The starting design was an 89-residue helical minibinder that lay against its target, an FMN-binding domain-containing protein from Verrucomicrobiales, mainly through its second and third helices. All structures and binding outcomes described here were computed rather than measured.

Target sequence: MAITFLGSFVSAAEKVYEKPSTFMTRHFGAIPQTQVITLSGTQSKQLKSILGHKYATKKIRYWQANGKAAWILEEKGKSEPITTGIIVKDGKISELKVLVYRESHGWEVTRPFFTKQFVGSSLDGKVLNKKVDGIVGATLSVRALKKLAAVALYLSQETGK

Starting binder sequence: SFMEKLKKEIDKYAKKLIKKNLSLKDLVKEAQKYMKKQEKRIEKVVKKEFKGKSEKEIKEIIAALQEQVKDFMYDLIDKYRGEKKKKNQ

This is the structural model for those sequences.
């Protein structure tokens, strides 16, 4: 019967849209050697300003090759972290992709029709220079992704050379 | 089957929705409203078809099918929105 069809019931709170290794391979071919930025006091204050809270560590891993940098970052949406891969090239986002989403609501932010809004964005102070249309019922997830986009742009600026 | 028929209806709806040239916010709002109606249809059919199952099992089946149908709808919206943007370039 079509209703009782194939496959197991999905009850997981966590949904993996792309593994970090796959995200990296897709953008670089061979994954570059991991780099680390150790945040200065000024850099830590700037991240706090963007995020609205202290970042958990002073050391942040990143990968760079072929004129672009990759960041795999997390920010809480409503109650759970959203794991997001972000590619920055020439001070602009070339891709933002939700890799892991851990809630049953607000998942529309994982869709290309939403995440493509970030492409071409650059940093204007602590916020993005382009407007990002929100999604009804996903305000906290939208906010989280906007924060992560700004963080990735800022960190790329700081390492970017 | 019910699911095959529903998927065909959703496909027609997604094409029609993209033709409206709505803002992203209004597009998602309309899609959410439509999907709420389809969620009620799924609930009704599952409760009828699985009358002998526990209430917990029925709720799990409903949630799984609603998620599958919602993913299907948004995959089509992504597809047709992408195709339209390529034509306009």
């Amino acid at each position: 019967m079509a209703i009782t069809f194939l496959g197991s019931f999905v009850s997981a709170a966590e949904k993996v849209y792309e593994k970090p290794s796959t995200f990296m391979t897709r953008h670089f071919g061979a994954i570059p050697q991991t780099q680390v930025i150790t945040l200065s006091g000024t850099q830590s204050k700037q991240l706090k300003s963007i995020l609205g809270h202290k970042y958990a560590t002073k050391k942040i891993r990143y990968w760079q090759a072929n004129g672009k940098a990759a960041w795999i970052l997390e920010e809480k949406g409503k109650s759970e972290p959203i794991t997001t891969g972000i590619i920055v090239k020439d001070g602009k986002i070339s891709e933002l992709k939700v890799l892991v989403y851990r809630e049953s609501h607000g998942w529309e932010v994982t869709r290309p029709f939403f995440t493509k809004q970030f492409v071409g964005s650059s940093l204007d102070g602590k916020v993005l220079n382009k407007k990002v249309d929100g999604i009804v019922g996903a305000t906290l997830s939208v906010r989280a992704l906007k924060k992560l986009a700004a963080v990735a742009l800022y960190l790329s600026q700081e390492t970017g050379k | 089957s019910f699911m095959e028929k529903l998927k065909k209806e959703i496909d027609k709806y997604a094409k029609k929705l993209i033709k409206k040239n709505l803002s992203l916010k209004d597009l998602v709002k309309e899609a959410q409203k439509y999907m709420k109606k389809q969620e009620k249809r799924i609930e009704k059919v599952v409760k009828k078809e699985f009358k002998g199952k526990s209430e917990k099992e029925i709720k799990e089946i409903i949630a799984a099918l609603q998620e599958q149908v919602k993913d299907f709808m948004y995959d089509l919206i992504d597809k047709y929105r992408g195709e339209k943007k390529k034509k306009n370039q």

On binder helix 2, L24 rested against target F113, F114 and Q117, V28 lay against target F113 and I135, and Q32 hydrogen-bonded to target E108 and the backbone of V136. On binder helix 3, E67 and D71 formed salt bridges with target K15, as D75 and D78 did with target R111. Binder K70, Y74, I77 and D78 together covered a patch running from target W107 to F113. Elsewhere, binder F2, V45 and L65 gathered around target I3, and binder Q68 touched target F5.

The first variant carried L24V in helix 2, where the leucine had contacted target F113, F114 and Q117. It was predicted to bind more tightly than the starting design and became the baseline, the best design so far and the parent of the next variant. The valine kept those partners and added target D133, through both packing and a backbone hydrogen bond. The pose shifted, and binder K25 also met target D133. The shorter hydrophobic side chain probably let this end of the helix settle nearer that target loop.

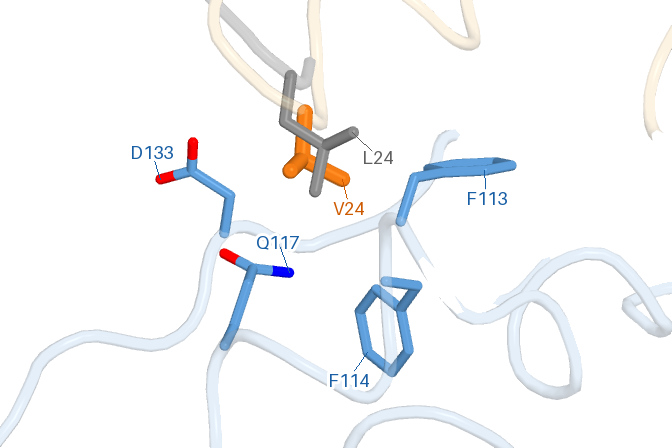
Binder mutation L24V, with the old side chain in gray, the new one in orange, and target F113, F114, Q117 and D133 in blue. Only one of the repeated predictions is pictured each time, with dashes for its possible hydrogen bonds; some don't hold up in repeat predictions, and the text doesn't count them.

K19E reversed the charge of a helix 1 lysine that had no lasting contact with the target. The mutation was predicted to be roughly affinity-neutral and was not kept. The glutamate also stayed clear of the target, which probably explained why its charge mattered little. Binder K25 lost its contact with target D133 at no evident cost.

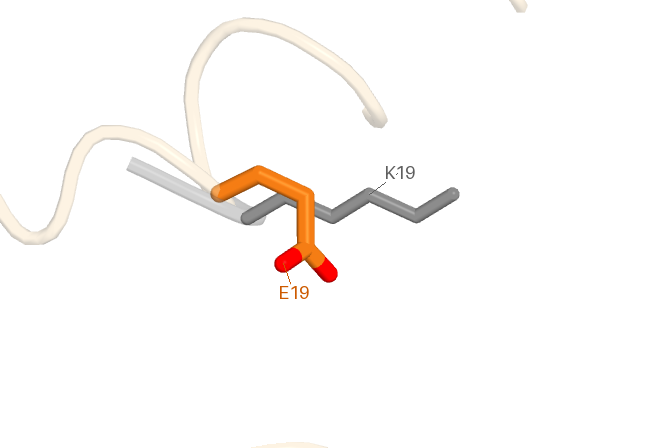
Binder mutation K19E, with no target residue near enough to be drawn.

K29L placed a hydrophobic residue on helix 2, where the lysine had not consistently reached the target. What it did to predicted binding was essentially nothing, and the baseline stood. The leucine touched target V136, binder V28 reached target E108, and binder K25 exchanged its packing against target D133 for a backbone hydrogen bond. Added contacts alone were therefore not enough to improve the design.

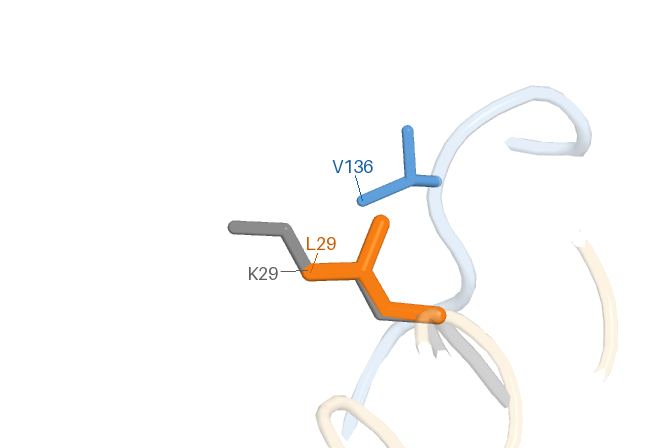
Binder mutation K29L beside target V136, with the old binder superposed on the new pose.

Y74I replaced the helix 3 tyrosine that lay across target W107, R111 and F113. The variant was predicted to bind far more loosely than the baseline and was discarded. It could not be placed reliably on the target, so its contacts were unknown. A compact, branched isoleucine presumably could not fill the space that the flat ring had occupied among the target's aromatic and arginine side chains.

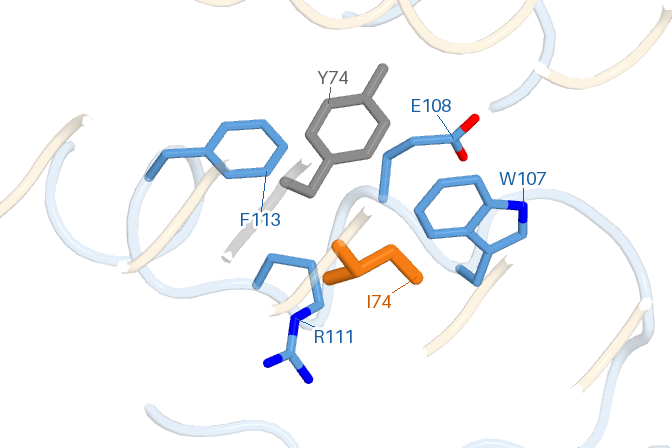
Binder mutation Y74I with target W107, E108, R111 and F113.

I77A trimmed a helix 3 isoleucine that only grazed target F113. The prediction marked it as strongly affinity-reducing, and the isoleucine was retained. No dependable binding pose emerged, and so slight an original contact did not explain so large a loss. One possibility was that the isoleucine supported the packing of the binder's own helices next to target F113.

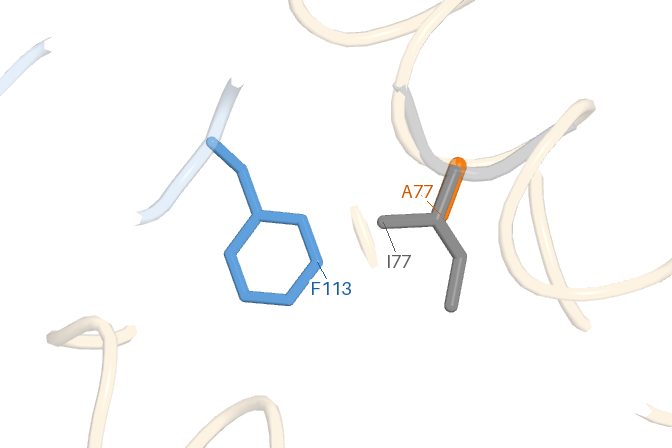
Binder mutation I77A near target F113, with the variant superposed on the earlier design's pose.

K70R exchanged one positive residue for another on helix 3, where the lysine leaned on target W107. Its predicted effect was to improve binding, and it joined L24V in the baseline. The arginine remained against target W107, while binder V28 gained contact with target E108 and binder I77 settled onto target F113. The flat guanidinium group probably suited the tryptophan ring better than the lysine had, although the adjustments elsewhere may have contributed.

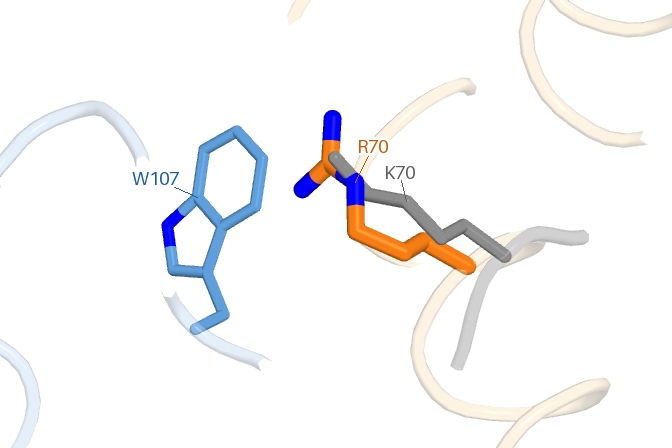
Binder mutation K70R with target W107.

E67Y put an aromatic residue in place of the helix 3 glutamate that formed a salt bridge with target K15. Modelled binding was looser than for the baseline, and the mutation was dropped. The tyrosine hydrogen-bonded to target K15, and binder D71 gained a salt bridge with target R111. Neither apparently made up for the missing charge pair, suggesting that the target lysine was better served by an acidic partner.

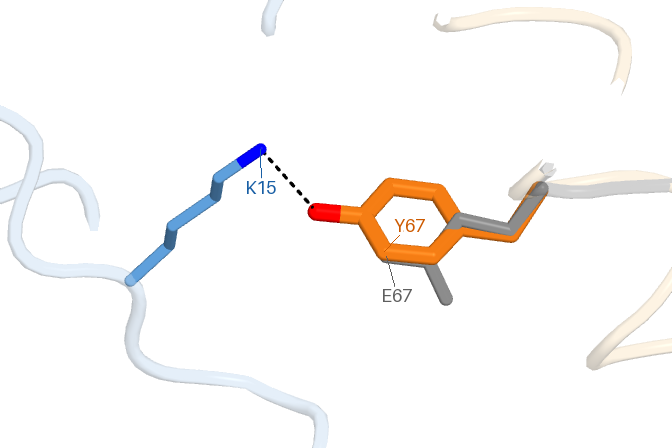
Binder mutation E67Y beside target K15, with the old binder superposed on the new pose.

D78Y altered a helix 3 aspartate that formed a salt bridge with target R111, touched target P112 and F113, and hydrogen-bonded to the backbone of that phenylalanine. It was computed to be strongly affinity-reducing and was rejected. The variant had no well-defined position on the target. The small carboxylate had engaged both a positive side chain and the target's main chain, which a bulky, neutral tyrosine was unlikely to reproduce.

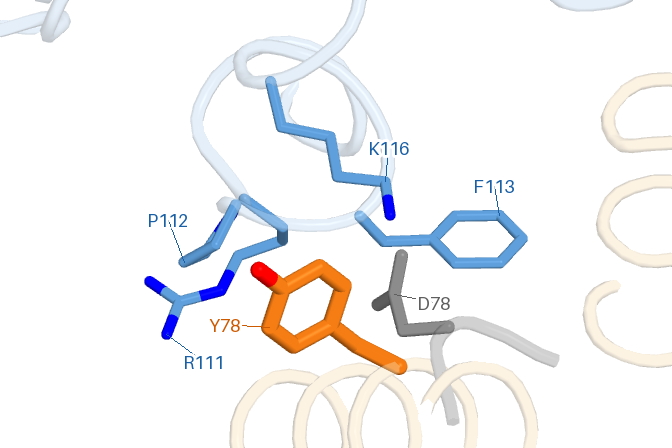
Binder mutation D78Y with target R111, P112, F113 and K116.

V28A shortened the helix 2 valine that sat against target E108, F113 and I135. What this did to predicted binding was to improve it greatly, and the baseline became L24V+K70R+V28A. The alanine still touched target F113 and I135 but no longer reached target E108, and binder I77 eased away from target F113. The gain thus came without new contacts. A methyl group may have fitted a tight space better and uncrowded the charged target glutamate, and alanine's greater preference for helices may also have helped.

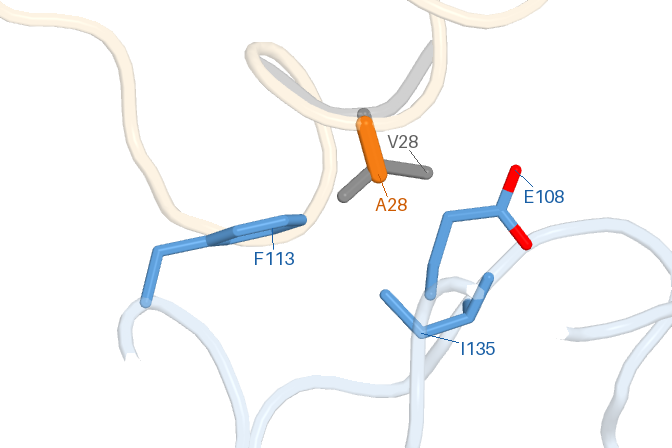
Binder mutation V28A with target E108, F113 and I135.

K19E was then tested on this baseline, in which the helix 1 lysine still lay outside the interface. Predicted binding was on par with the baseline, and the lysine stayed. The glutamate again found no target partner, consistent with a position that tolerated either charge.

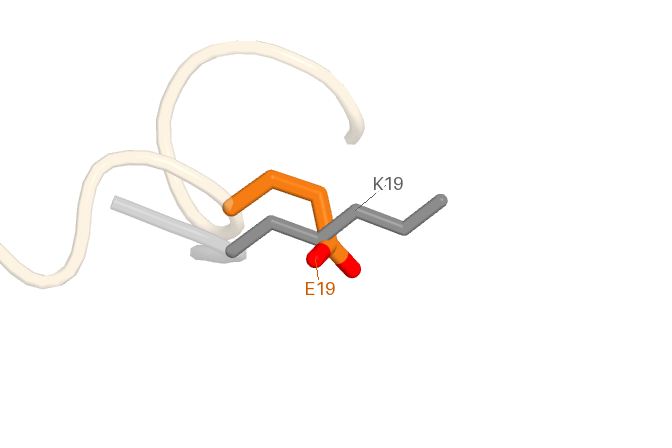
Binder mutation K19E, with no target residue within drawing distance.

D78Y was also repeated, with the aspartate now paired with target R111, resting on target P112 and hydrogen-bonded to the backbone of target F113. The prediction classed it as severely affinity-reducing, and it was not adopted. Once more no credible pose was obtained. The improvement at binder position 28 had apparently not made the aspartate's interactions dispensable or opened room for a ring.

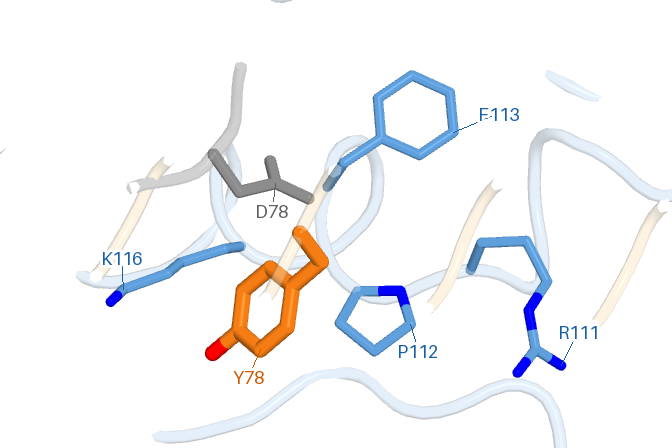
Binder mutation D78Y, shown among target R111, P112, F113 and K116.

L76K introduced a positive charge at a helix 3 leucine with no persistent target contact. It did essentially nothing to modelled binding and was not carried forward. The lysine did not engage the target either. Although its immediate neighbors lay in or beside the interface, the turn of the helix probably pointed this side chain elsewhere.

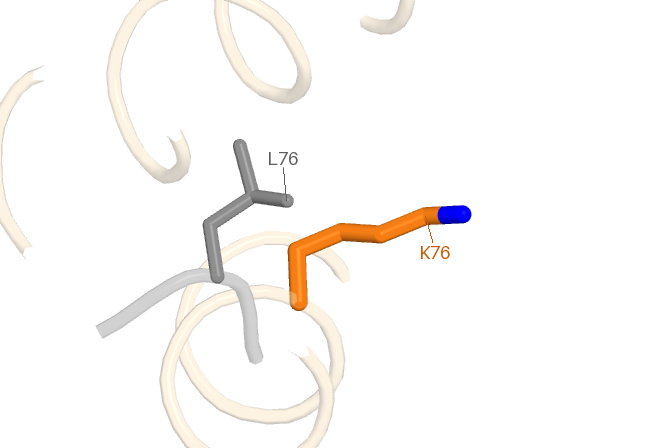
Binder mutation L76K, with no target residue close enough to appear.

K51P placed a proline in the loop between binder helices 2 and 3, where the lysine had no regular target partner. The variant was expected to bind about as tightly as the baseline, which was retained. The proline likewise remained off the interface, and the loop presumably accommodated its restricted backbone without disturbing the binding helices.

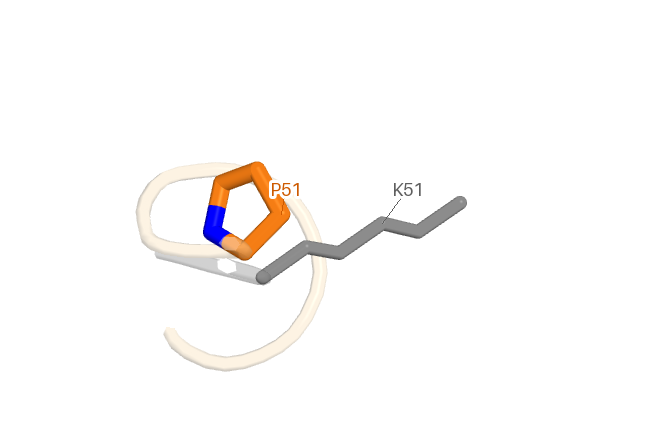
Binder mutation K51P, with the old binder superposed on the new pose and no target residue near enough to be drawn.

V45Y enlarged a helix 2 valine that had touched target I3 in the starting design but no longer did so consistently. It was predicted to be about affinity-neutral and was set aside. Even the larger tyrosine established no stable contact, suggesting that this part of the helix contributed little in the current pose.

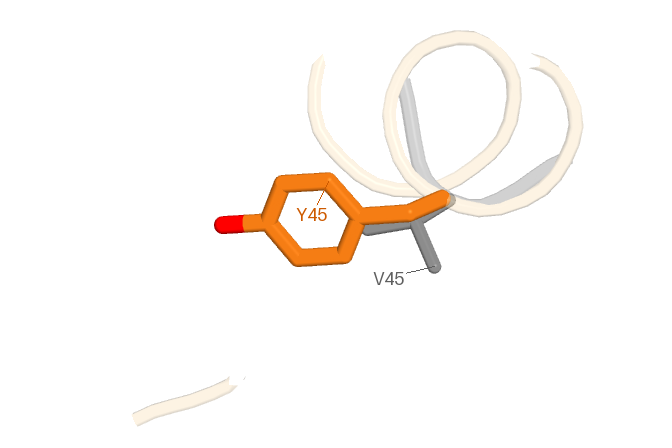
Binder mutation V45Y, with the old binder superposed on the new pose and no target residue in drawing range.

R81L removed the charge from a helix 3 arginine that lay against target F113. Its effect on computed binding was negligible, and the baseline was unchanged. The leucine touched the same phenylalanine, so the contact probably relied on nonpolar surface that either side chain could supply.

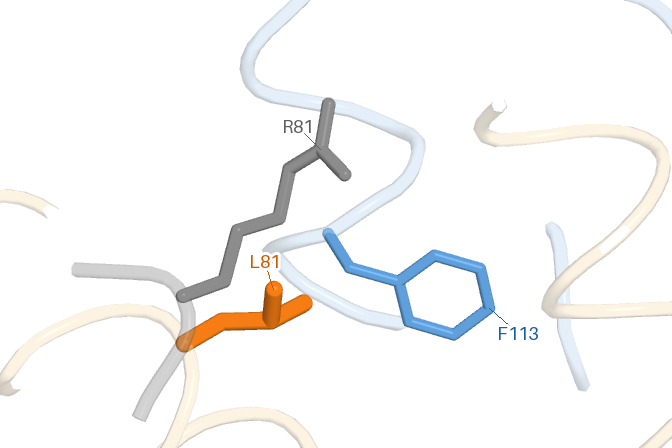
Binder mutation R81L with target F113.

The best design overall was L24V+K70R+V28A. It had a confidently modelled interface and was predicted to bind far better than the starting design.

Final binder sequence: SFMEKLKKEIDKYAKKLIKKNLSVKDLAKEAQKYMKKQEKRIEKVVKKEFKGKSEKEIKEIIAALQEQVRDFMYDLIDKYRGEKKKKNQ

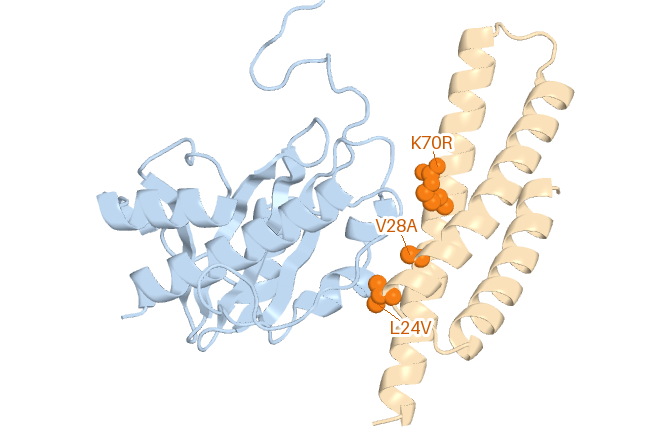
The final complex, with the target in pale blue, the binder in pale orange, and the side chains changed by L24V+K70R+V28A as orange spheres.

Taken together, the predictions favored a binder that closely surrounded target F113 and matched the charges nearby, whereas the initial contacts with target I3 and F5 were absent from the final interface. On binder helix 2, they favored small hydrophobic side chains: valine at 24, facing target F113, F114, Q117 and D133, and alanine at 28, facing target F113 and I135. Binder Q32 supplied hydrogen bonds to target E108 and the V136 backbone, although it was never varied.

On binder helix 3, the predictions favored arginine at 70 against target W107, and tyrosine at 74, which in the final design lay against target R111 and F113 and hydrogen-bonded to target E108. They also favored acidic residues opposite the target's positive charges, with glutamate at 67 for target K15 and aspartate at 78 for target R111 and the F113 backbone, accompanied by the unvaried binder D71 and D75. Binder position 81 accepted arginine or leucine, and the mutations tried at 19, 29, 45, 51 and 76 offered no predicted benefit. The changes to avoid were restoring bulk at binder position 24 or 28, replacing the acid at 67 with tyrosine and, above all, putting tyrosine at 78, exchanging the ring at 74 for isoleucine, or cutting the isoleucine at 77 back to alanine.